# Reshaping a nanobody against a ribonuclease P protein

The target, the ribonuclease P protein component of a Chloroflexota bacterium: MNKQKKLLKTTDFNDVRKRGRSWSDRNLILVVAKRESFNSNEHTRIGFIVSKKIGNAVVRNKCKRRLRELLSKIEIAYGFDVVFICRKSMVASRYEEIQFSVISLLSRAQLIKSMATNVD

The starting nanobody: QVKLQQSGGGLVQPGGSLRLSCAASESIFRKSWFGWYRQAPGNQRELVATISSKGRAYYADSVKGRFTISRDNAKNTVYLQMNNLEPGDTAVYYCNLISLSESRGARQYWGQGTQVTVSS

Structure prediction before any mutation:
């Protein structure tokens, strides 16, 4: 389990969408807001929105599962609330296309955790 | 260990062109995504362009049509061709590598930076 990520409650989605900044491509919309915790912003919370217009429950659950799997492989900066909104074109997209969208959007939002560069 | 070696940059008049280079070791080059970021004094670092391991590119709106990111797998080098430069393009430019790991999360690493100055 990625220690940097917790599930964002659905009751918080509208708040994040109101306060956040967004980036999009053909597959996804990414909304990011800083968490307002006084004591700590250690964990980033992640939520997924897949509209019923995207498809039936099987299709929608598959979209969420693919996104969760991709995100489990990415180290994300601490202290944010992040919502991924699935767009219709994602349903037919190949894994590599969705990976491109996820990494590209996270890079544009500067959410991928930075590591020191070794010279050796 | 990740090694990124940047070259290129310098002083150029408005309307001029420069090409930046970023070399990485052969062992990580093919599987990595690359990007160029820039940072002007007093500003936050911003994304300029990215290129996936398979050559798919994204460009910030401010440079679209003027800048081109490319990769040369034979030389293990990524390039940023910058045309029609404007004074607002003045910044330190950083090469960025995103490594993809089957067992670890994706992480990003930074080059040393190179100054680009566009001055009339």
């Amino acid at each position: 389990m990625n220690k940097q990520k917790k599930l964002l409650k659905t009751t918080d989605f509208n708040d994040v969408r109101k306060r956040g900044r967004s980036w999009s491509d053909r597959n996804l919309i990414l909304v990011v807001a800083k968490r307002e915790s006084f004591n700590s912003n250690e964990h980033t919370r992640i939520g997924f929105i897949v509209s019923k217009k995207i498809g039936n429950a099987v299709v929608r659950n598959k979209c969420k599962r693919r996104l969760r799997e991709l995100l489990s492989k990415i180290e994300i900066a601490y202290g944010f609330d992040v919502v991924f909104i699935c767009r219709k074109s994602m349903v037919a997209s190949r894994y590599e296309e969705i990976q491109f969208s996820v990494i590209s959007l996270l890079s544009r939002a500067q959410l991928i955790k930075s590591m020191a560069t070794n010279v050796d | 260990q990740v090694k990124l070696q940047q070259s290129g940059g310098g002083l150029v008049q408005p309307g001029g062109s420069l090409r930046l280079s970023c070399a990485a070791s052969e062992s990580i080059f093919r599987k990595s995504w690359f990007g160029w970021y820039r940072q002007a004094p007093g500003n936050q670092r911003e994304l300029v362009a990215t290129i996936s391991s398979k050559g798919r590119a994204y460009y910030a709106d401010s440079v679209k049509g003027r800048f081109t990111i490319s990769r040369d797998n034979a030389k293990n080098t990524v390039y940023l061709q910058m045309n029609n430069l404007e004074p607002g393009d003045t910044a330190v430019y950083y090469c960025n590598l995103i490594s993809l790991s089957e067992s670890r999360g994706a992480r990003q690493y930074w080059g040393q930076g190179t100054q680009v100055t566009v001055s009339s």

The site has a helical face, including target Phe100, Ile103, Ser107 and Arg108, and loop segments around Lys73–Glu75 and Gln110–Met115. The nanobody's CDR1, CDR2 and framework cover the helix, while CDR3 runs along the loops. Numbering is sequential along each chain rather than by an antibody scheme.

Nothing here is measured: both the structures and the effects on binding are computed. Each mutant is built on and compared with the best design so far, called the reference.

## 1. Y58H and L100F

Binder Tyr58 in CDR2 hydrogen-bonds to and rests against target Arg108, while Leu100 in CDR3 grazes target Gln99 and Ile103. The mutant underperforms the starting design badly in silico and has no reliable pose. Histidine may be too short to replace tyrosine, though the bulkier binder Phe100 could also be responsible.

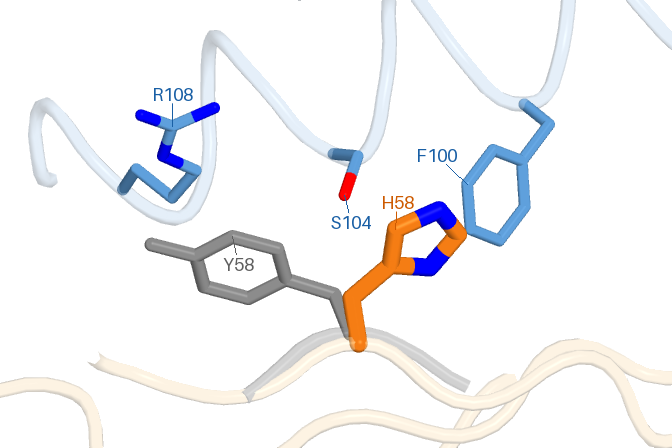
Y58H overlaid on the reference pose near target Phe100, Ser104 and Arg108, with the old side chain gray, the new one orange and target residues blue. These views use one predicted model apiece and draw its polar contacts as dashes; the discussion ignores those that don't recur across predictions.

## 2. I28V and G105L

Binder Ile28 in CDR1 makes no lasting contact, and Gly105 in CDR3 only brushes target Lys73–Glu75. This pair outperforms the reference in silico and is carried forward. Val28 stays clear, but Leu105 lies against target Lys73 and Glu75. Covering their aliphatic stems plausibly helps, although neither substitution is tested alone.

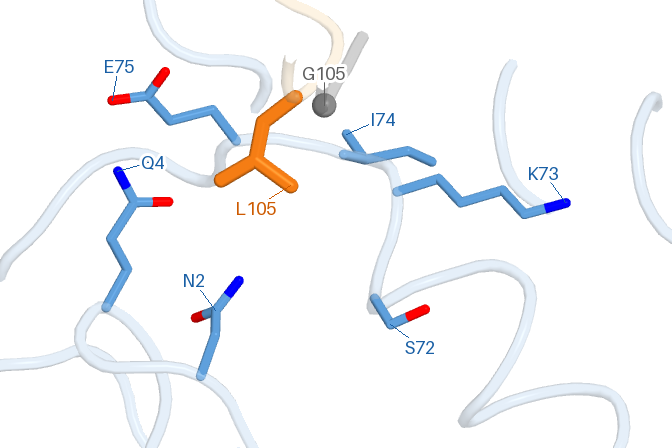
G105L beside target Lys73, Ile74 and Glu75.

## 3. W33I

Binder Trp33 in CDR1 covers target Gln99, Phe100 and Ile103. With isoleucine, the design underperforms in silico. Ile33 no longer reaches Gln99, and although nearby residues pick up contacts, binder Tyr37 loses target Ser107 and Gln110, and Ile98 loses target Ile112. The broad indole probably sets how the nanobody sits on the helix.

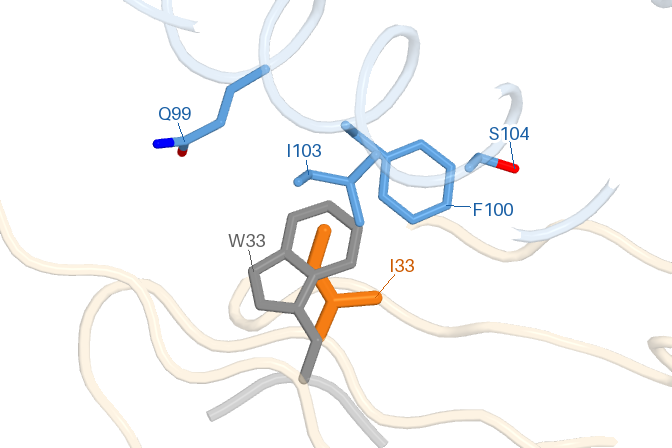
W33I against target Gln99, Phe100 and Ile103.

## 4. K54Q, Y58R and Y109F

Binder Lys54 in CDR2 forms a salt bridge with target Glu96, Tyr58 holds target Arg108, and Tyr109 in CDR3 leans on target Met115. In silico the mutant falls far behind, without a dependable pose. Removing Tyr58 and placing a positive charge beside target Arg108 is a plausible cause, though not an isolated one.

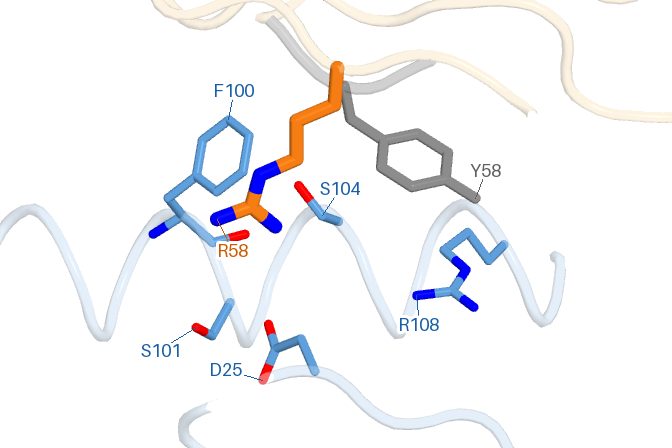
Y58R overlaid on the reference pose near target Phe100, Ser104 and Arg108.

## 5. Y109R

Binder Tyr109, which lies against target Met115, now changes alone. The mutant outperforms in silico and becomes the reference. Arg109 keeps the Met115 contact, while binder Arg107 gains target Ser114 and the like-charged Lys113, and Ala106 loses target Ile74. CDR3 seems to resettle, but these contacts do not clearly explain the gain.

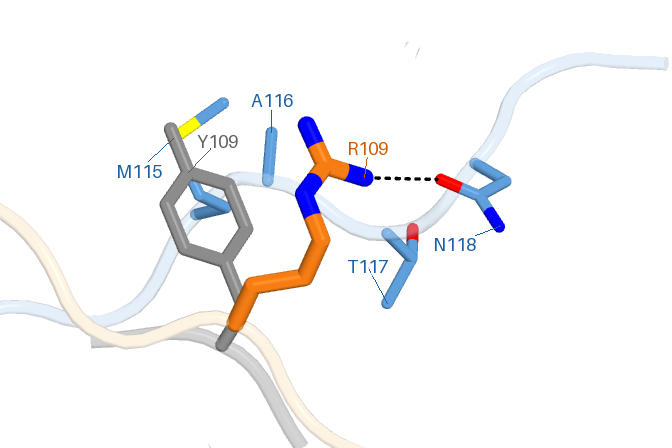
Y109R alongside target Met115 to Asn118.

## 6. A57G and L105Q

Binder Ala57 in CDR2 skims target Phe100, and Leu105 now covers target Lys73, Ile74 and Glu75. The computed result is level, so the reference stays. Gly57 remains marginal. Gln105 keeps leucine's contacts, reaches target Asn2 and hydrogen-bonds to the backbone of Ser72 and Ile74. Reach may matter more here than hydrophobicity.

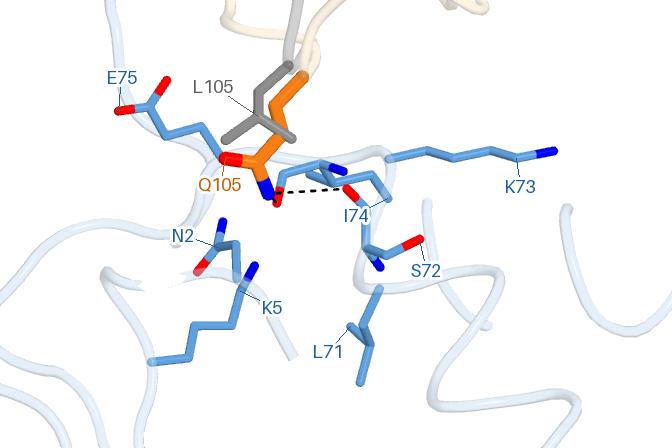
L105Q among target Asn2 and Ser72 to Glu75.

## 7. R56L, E102P and A106I

Binder Arg56 in CDR2 rests on target Phe100. In CDR3, Glu102 has no stable partner, and Ala106 pairs its backbone with target Lys73 and Glu75. The combination underperforms severely in silico. Leu56 retains Phe100 and Pro102 grazes Lys73, but Ile106 keeps only the Glu75 pairing, and binder Leu105 leaves Ile74. Proline and a β-branched residue may together distort the loop.

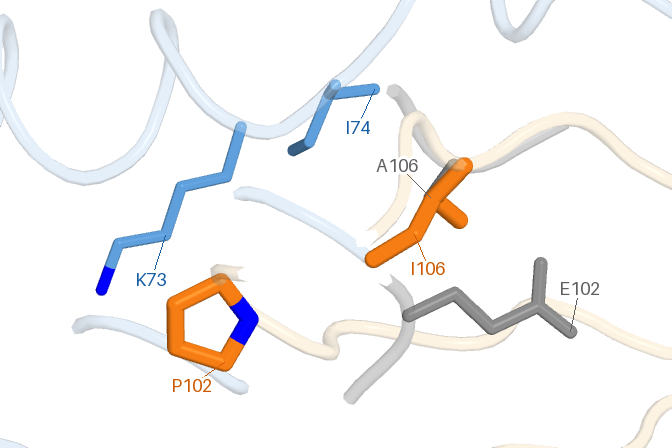
A106I and E102P near target Lys73 and Ile74.

## 8. Y58E and Q108L

Binder Tyr58 engages target Arg108. Binder Gln108 in CDR3 lies on target Ile112, hydrogen-bonds to its backbone, and pairs main chain to main chain with Lys113 and Met115. The mutant heavily underperforms in silico, and no convincing pose emerges. If position 58 is responsible, an opposite charge cannot replace the ring beside the target arginine.

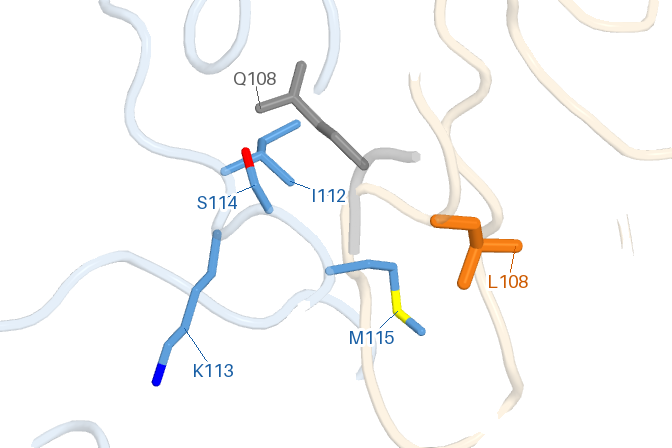
Q108L overlaid on the reference pose beside target Ile112 to Met115.

## 9. S52N, Y58N and R109D

Binder Ser52 in CDR2 touches target Phe100, Tyr58 meets target Arg108, and Arg109 rests on target Met115. The prediction is far poorer, with an uncertain pose. Asparagine lacks tyrosine's reach, but crowding at 52 or charge reversal at 109 could contribute.

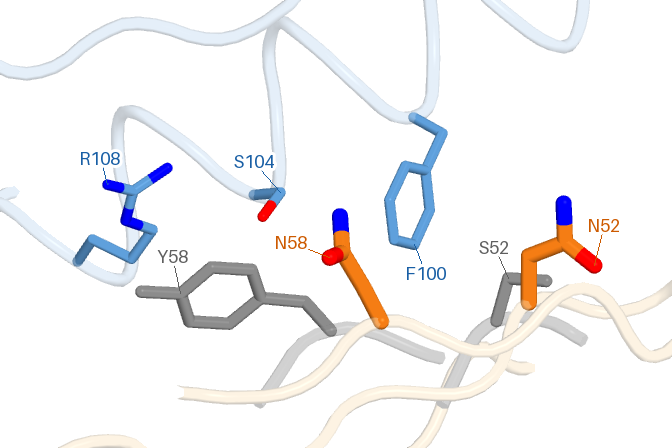
Y58N and S52N near target Phe100, Ser104 and Arg108.

## 10. Y58L, L100P and A106V

Binder Tyr58 sits against target Arg108, Leu100 contacts target Ile103, and Ala106 pairs with the target's Lys73 and Glu75 backbone. Together these substitutions underperform by a wide margin in silico, leaving no trustworthy pose. Leucine cannot supply Tyr58's hydrogen bond, and proline and valine may also strain CDR3.

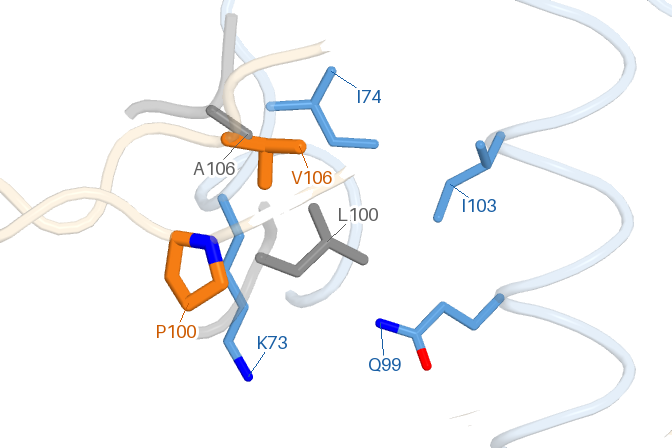
A106V and L100P near target Lys73, Ile74, Gln99 and Ile103.

## 11. K54Y and R109S

Binder Lys54 makes its salt bridge to target Glu96, and Arg109 contacts target Met115. The mutant roughly matches the reference in silico and is not kept. Tyr54 lies against Glu96 and hydrogen-bonds to its backbone, while Ser109 scarcely reaches Met115. Either both old contacts are dispensable or the effects cancel.

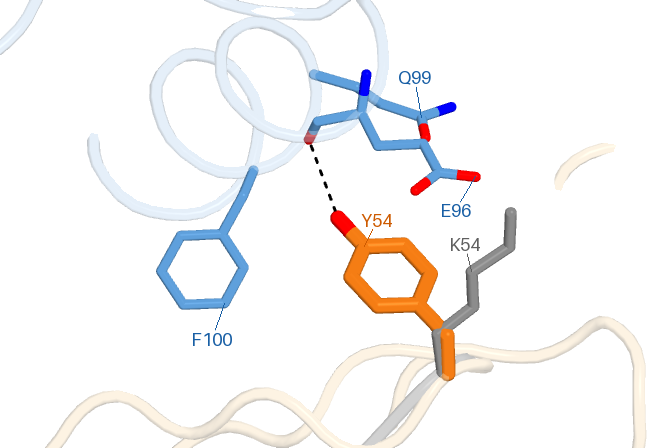
K54Y near target Glu96, Gln99 and Phe100.

## 12. A106I

Binder Ala106 holds target Lys73 and Glu75 through its backbone. Isoleucine alone underperforms in silico. It preserves that pairing and adds packing on target Lys73 and Ile74, and binder Gln108 gains target Ser114. However, binder Leu105 loses Ile74, Arg107 loses Ser114 and Trp33 loses target Gln99. The extra bulk appears to displace other useful contacts.

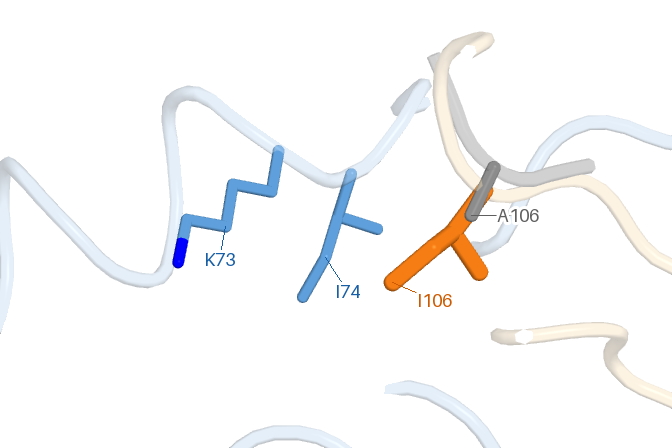
A106I against target Lys73 and Ile74.

## 13. R56Y

Binder Arg56 leans on target Phe100. Tyrosine makes little difference in silico, and the reference stands. It keeps Phe100 and also reaches target Glu96 and Glu97, so added contact at this edge need not improve predicted binding.

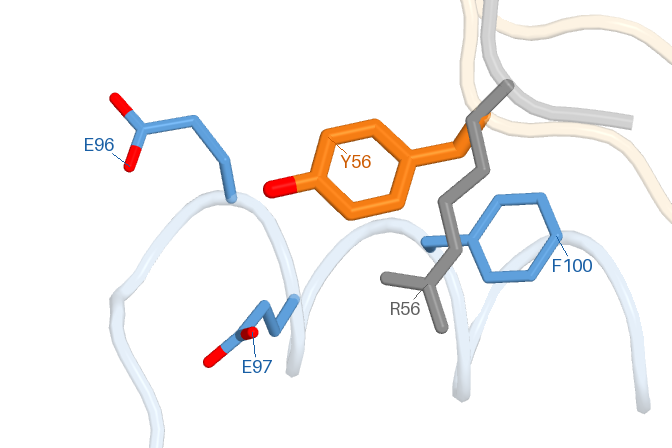
R56Y beside target Glu96, Glu97 and Phe100.

## 14. A57T, S99D and Q108L

Binder Ala57 brushes target Phe100, Ser99 in CDR3 has no persistent contact, and Gln108 packs against and hydrogen-bonds to target Ile112. The mutant outperforms in silico, and all three substitutions enter the reference. Thr57 stays peripheral and Asp99 has no steady partner. Leu108 gives up the hydrogen bond to Ile112 but keeps the packing and backbone pairing, while binder Leu100 gains target Ile74.

A better hydrophobic fit is plausible, though the credit cannot be divided. Leu108 is evidently tolerated, which points to Y58E as the problem in mutant 8.

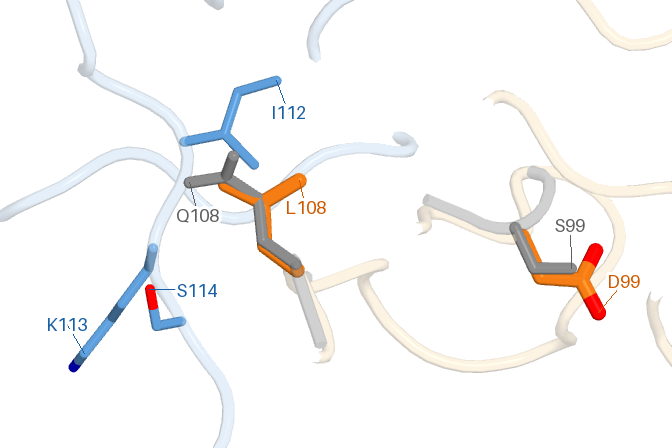
Q108L and S99D near target Ile112, Lys113 and Ser114.

## 15. R56L and A106I

Binder Arg56 contacts target Phe100, and Ala106 pairs with target Lys73 and Glu75. This pair underperforms the new reference in silico. Leu56 keeps Phe100, and Ile106 adds packing on Lys73 and Ile74. Yet binder Tyr37, Ile98 and Leu100 lose target Gln110, Ile112 and Ile74, respectively, again suggesting that bulk at 106 unsettles the interface.

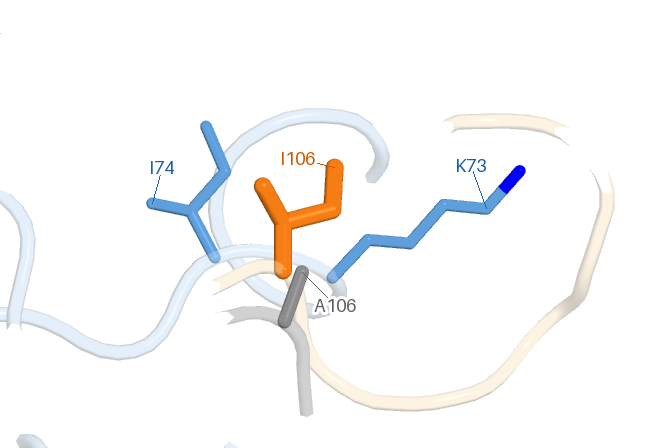
A106I next to target Lys73 and Ile74.

## 16. W33I, E102P and A106I

Binder Trp33 spans target Gln99, Phe100 and Ile103, Glu102 is unengaged, and Ala106 pairs with target Lys73 and Glu75. The computed outcome is much worse, and the pose shifts. Ile33 loses Gln99, Pro102 finds no partner, and Ile106 presses on Lys73 and Ile74. Binder Tyr37 and Ile98 lose the same contacts as in mutant 3. Two individually unfavorable substitutions probably compound, with proline's share unknown.

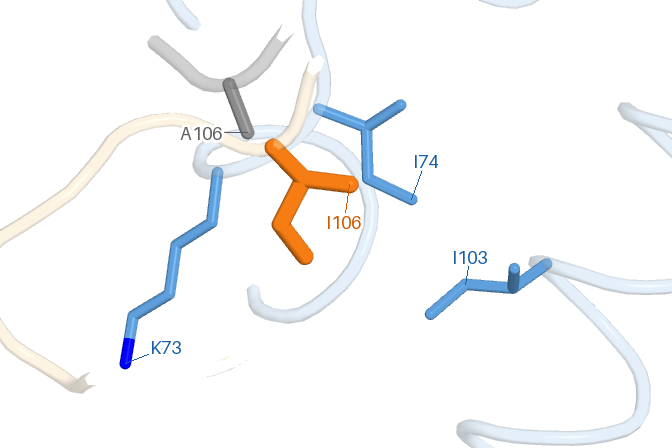
A106I near target Lys73, Ile74 and Ile103.

## 17. T57S, R107N and L108R

Binder Thr57 grazes target Phe100. Arg107 forms a salt bridge with target Glu75 and lies along Lys113–Met115, while Leu108 covers target Ile112 and pairs with the Lys113 and Met115 backbone. The mutant underperforms sharply in silico and docks differently. Ser57 has no lasting contact, Asn107 retains only Met115, and binder Arg108 makes only glancing contacts. Losing the salt bridge and putting charge against Ile112 likely unseats CDR3.

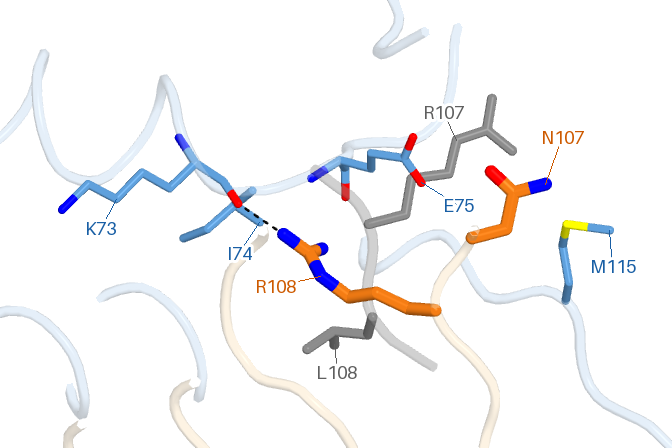
R107N and L108R, with the old binder overlaid on the new pose, near target Lys73, Ile74, Glu75 and Met115.

## The resulting design

The best design is mutant 14, carrying I28V, A57T, S99D, G105L, Q108L and Y109R. It far outperforms the starting nanobody in silico, with a confidently predicted interface.

Its sequence: QVKLQQSGGGLVQPGGSLRLSCAASESVFRKSWFGWYRQAPGNQRELVATISSKGRTYYADSVKGRFTISRDNAKNTVYLQMNNLEPGDTAVYYCNLIDLSESRLARLRWGQGTQVTVSS

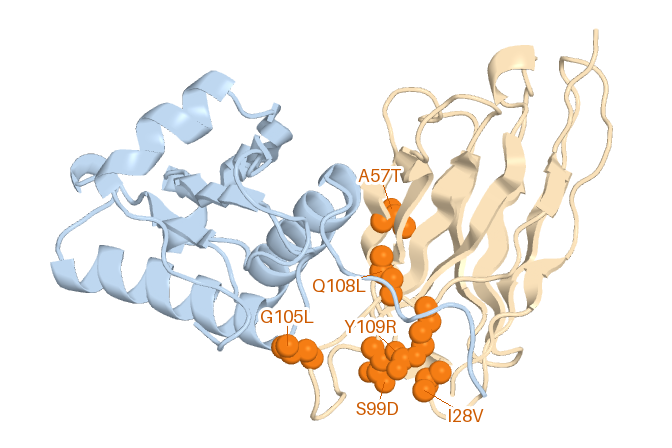
The final complex, with the target pale blue, the binder pale orange and side chains that differ from the start as orange spheres.

## What this target wants

On the helix, the predictions favor two binder aromatics: Trp33 over target Phe100 and Ile103, and Tyr58 against target Arg108. Every mutant lacking Tyr58 loses a reliable pose, although each carries other substitutions too. Binder positions 54 and 56 appear more permissive, accepting tyrosine.

Along the loops, the predictions favor a CDR3 that pairs its backbone with target Lys73, Glu75, Lys113 and Met115. That goes with leucine or glutamine at binder position 105, a small alanine at 106, Arg107 facing target Glu75, and leucine at 108 over target Ile112. Arginine is preferred to tyrosine at 109.

They argue against shrinking Trp33, replacing Tyr58, enlarging Ala106, or changing Arg107 and Leu108 together. CDR3 prolines are suspect but never tested alone. Extra contacts are not enough for better predicted binding, especially when they displace existing ones.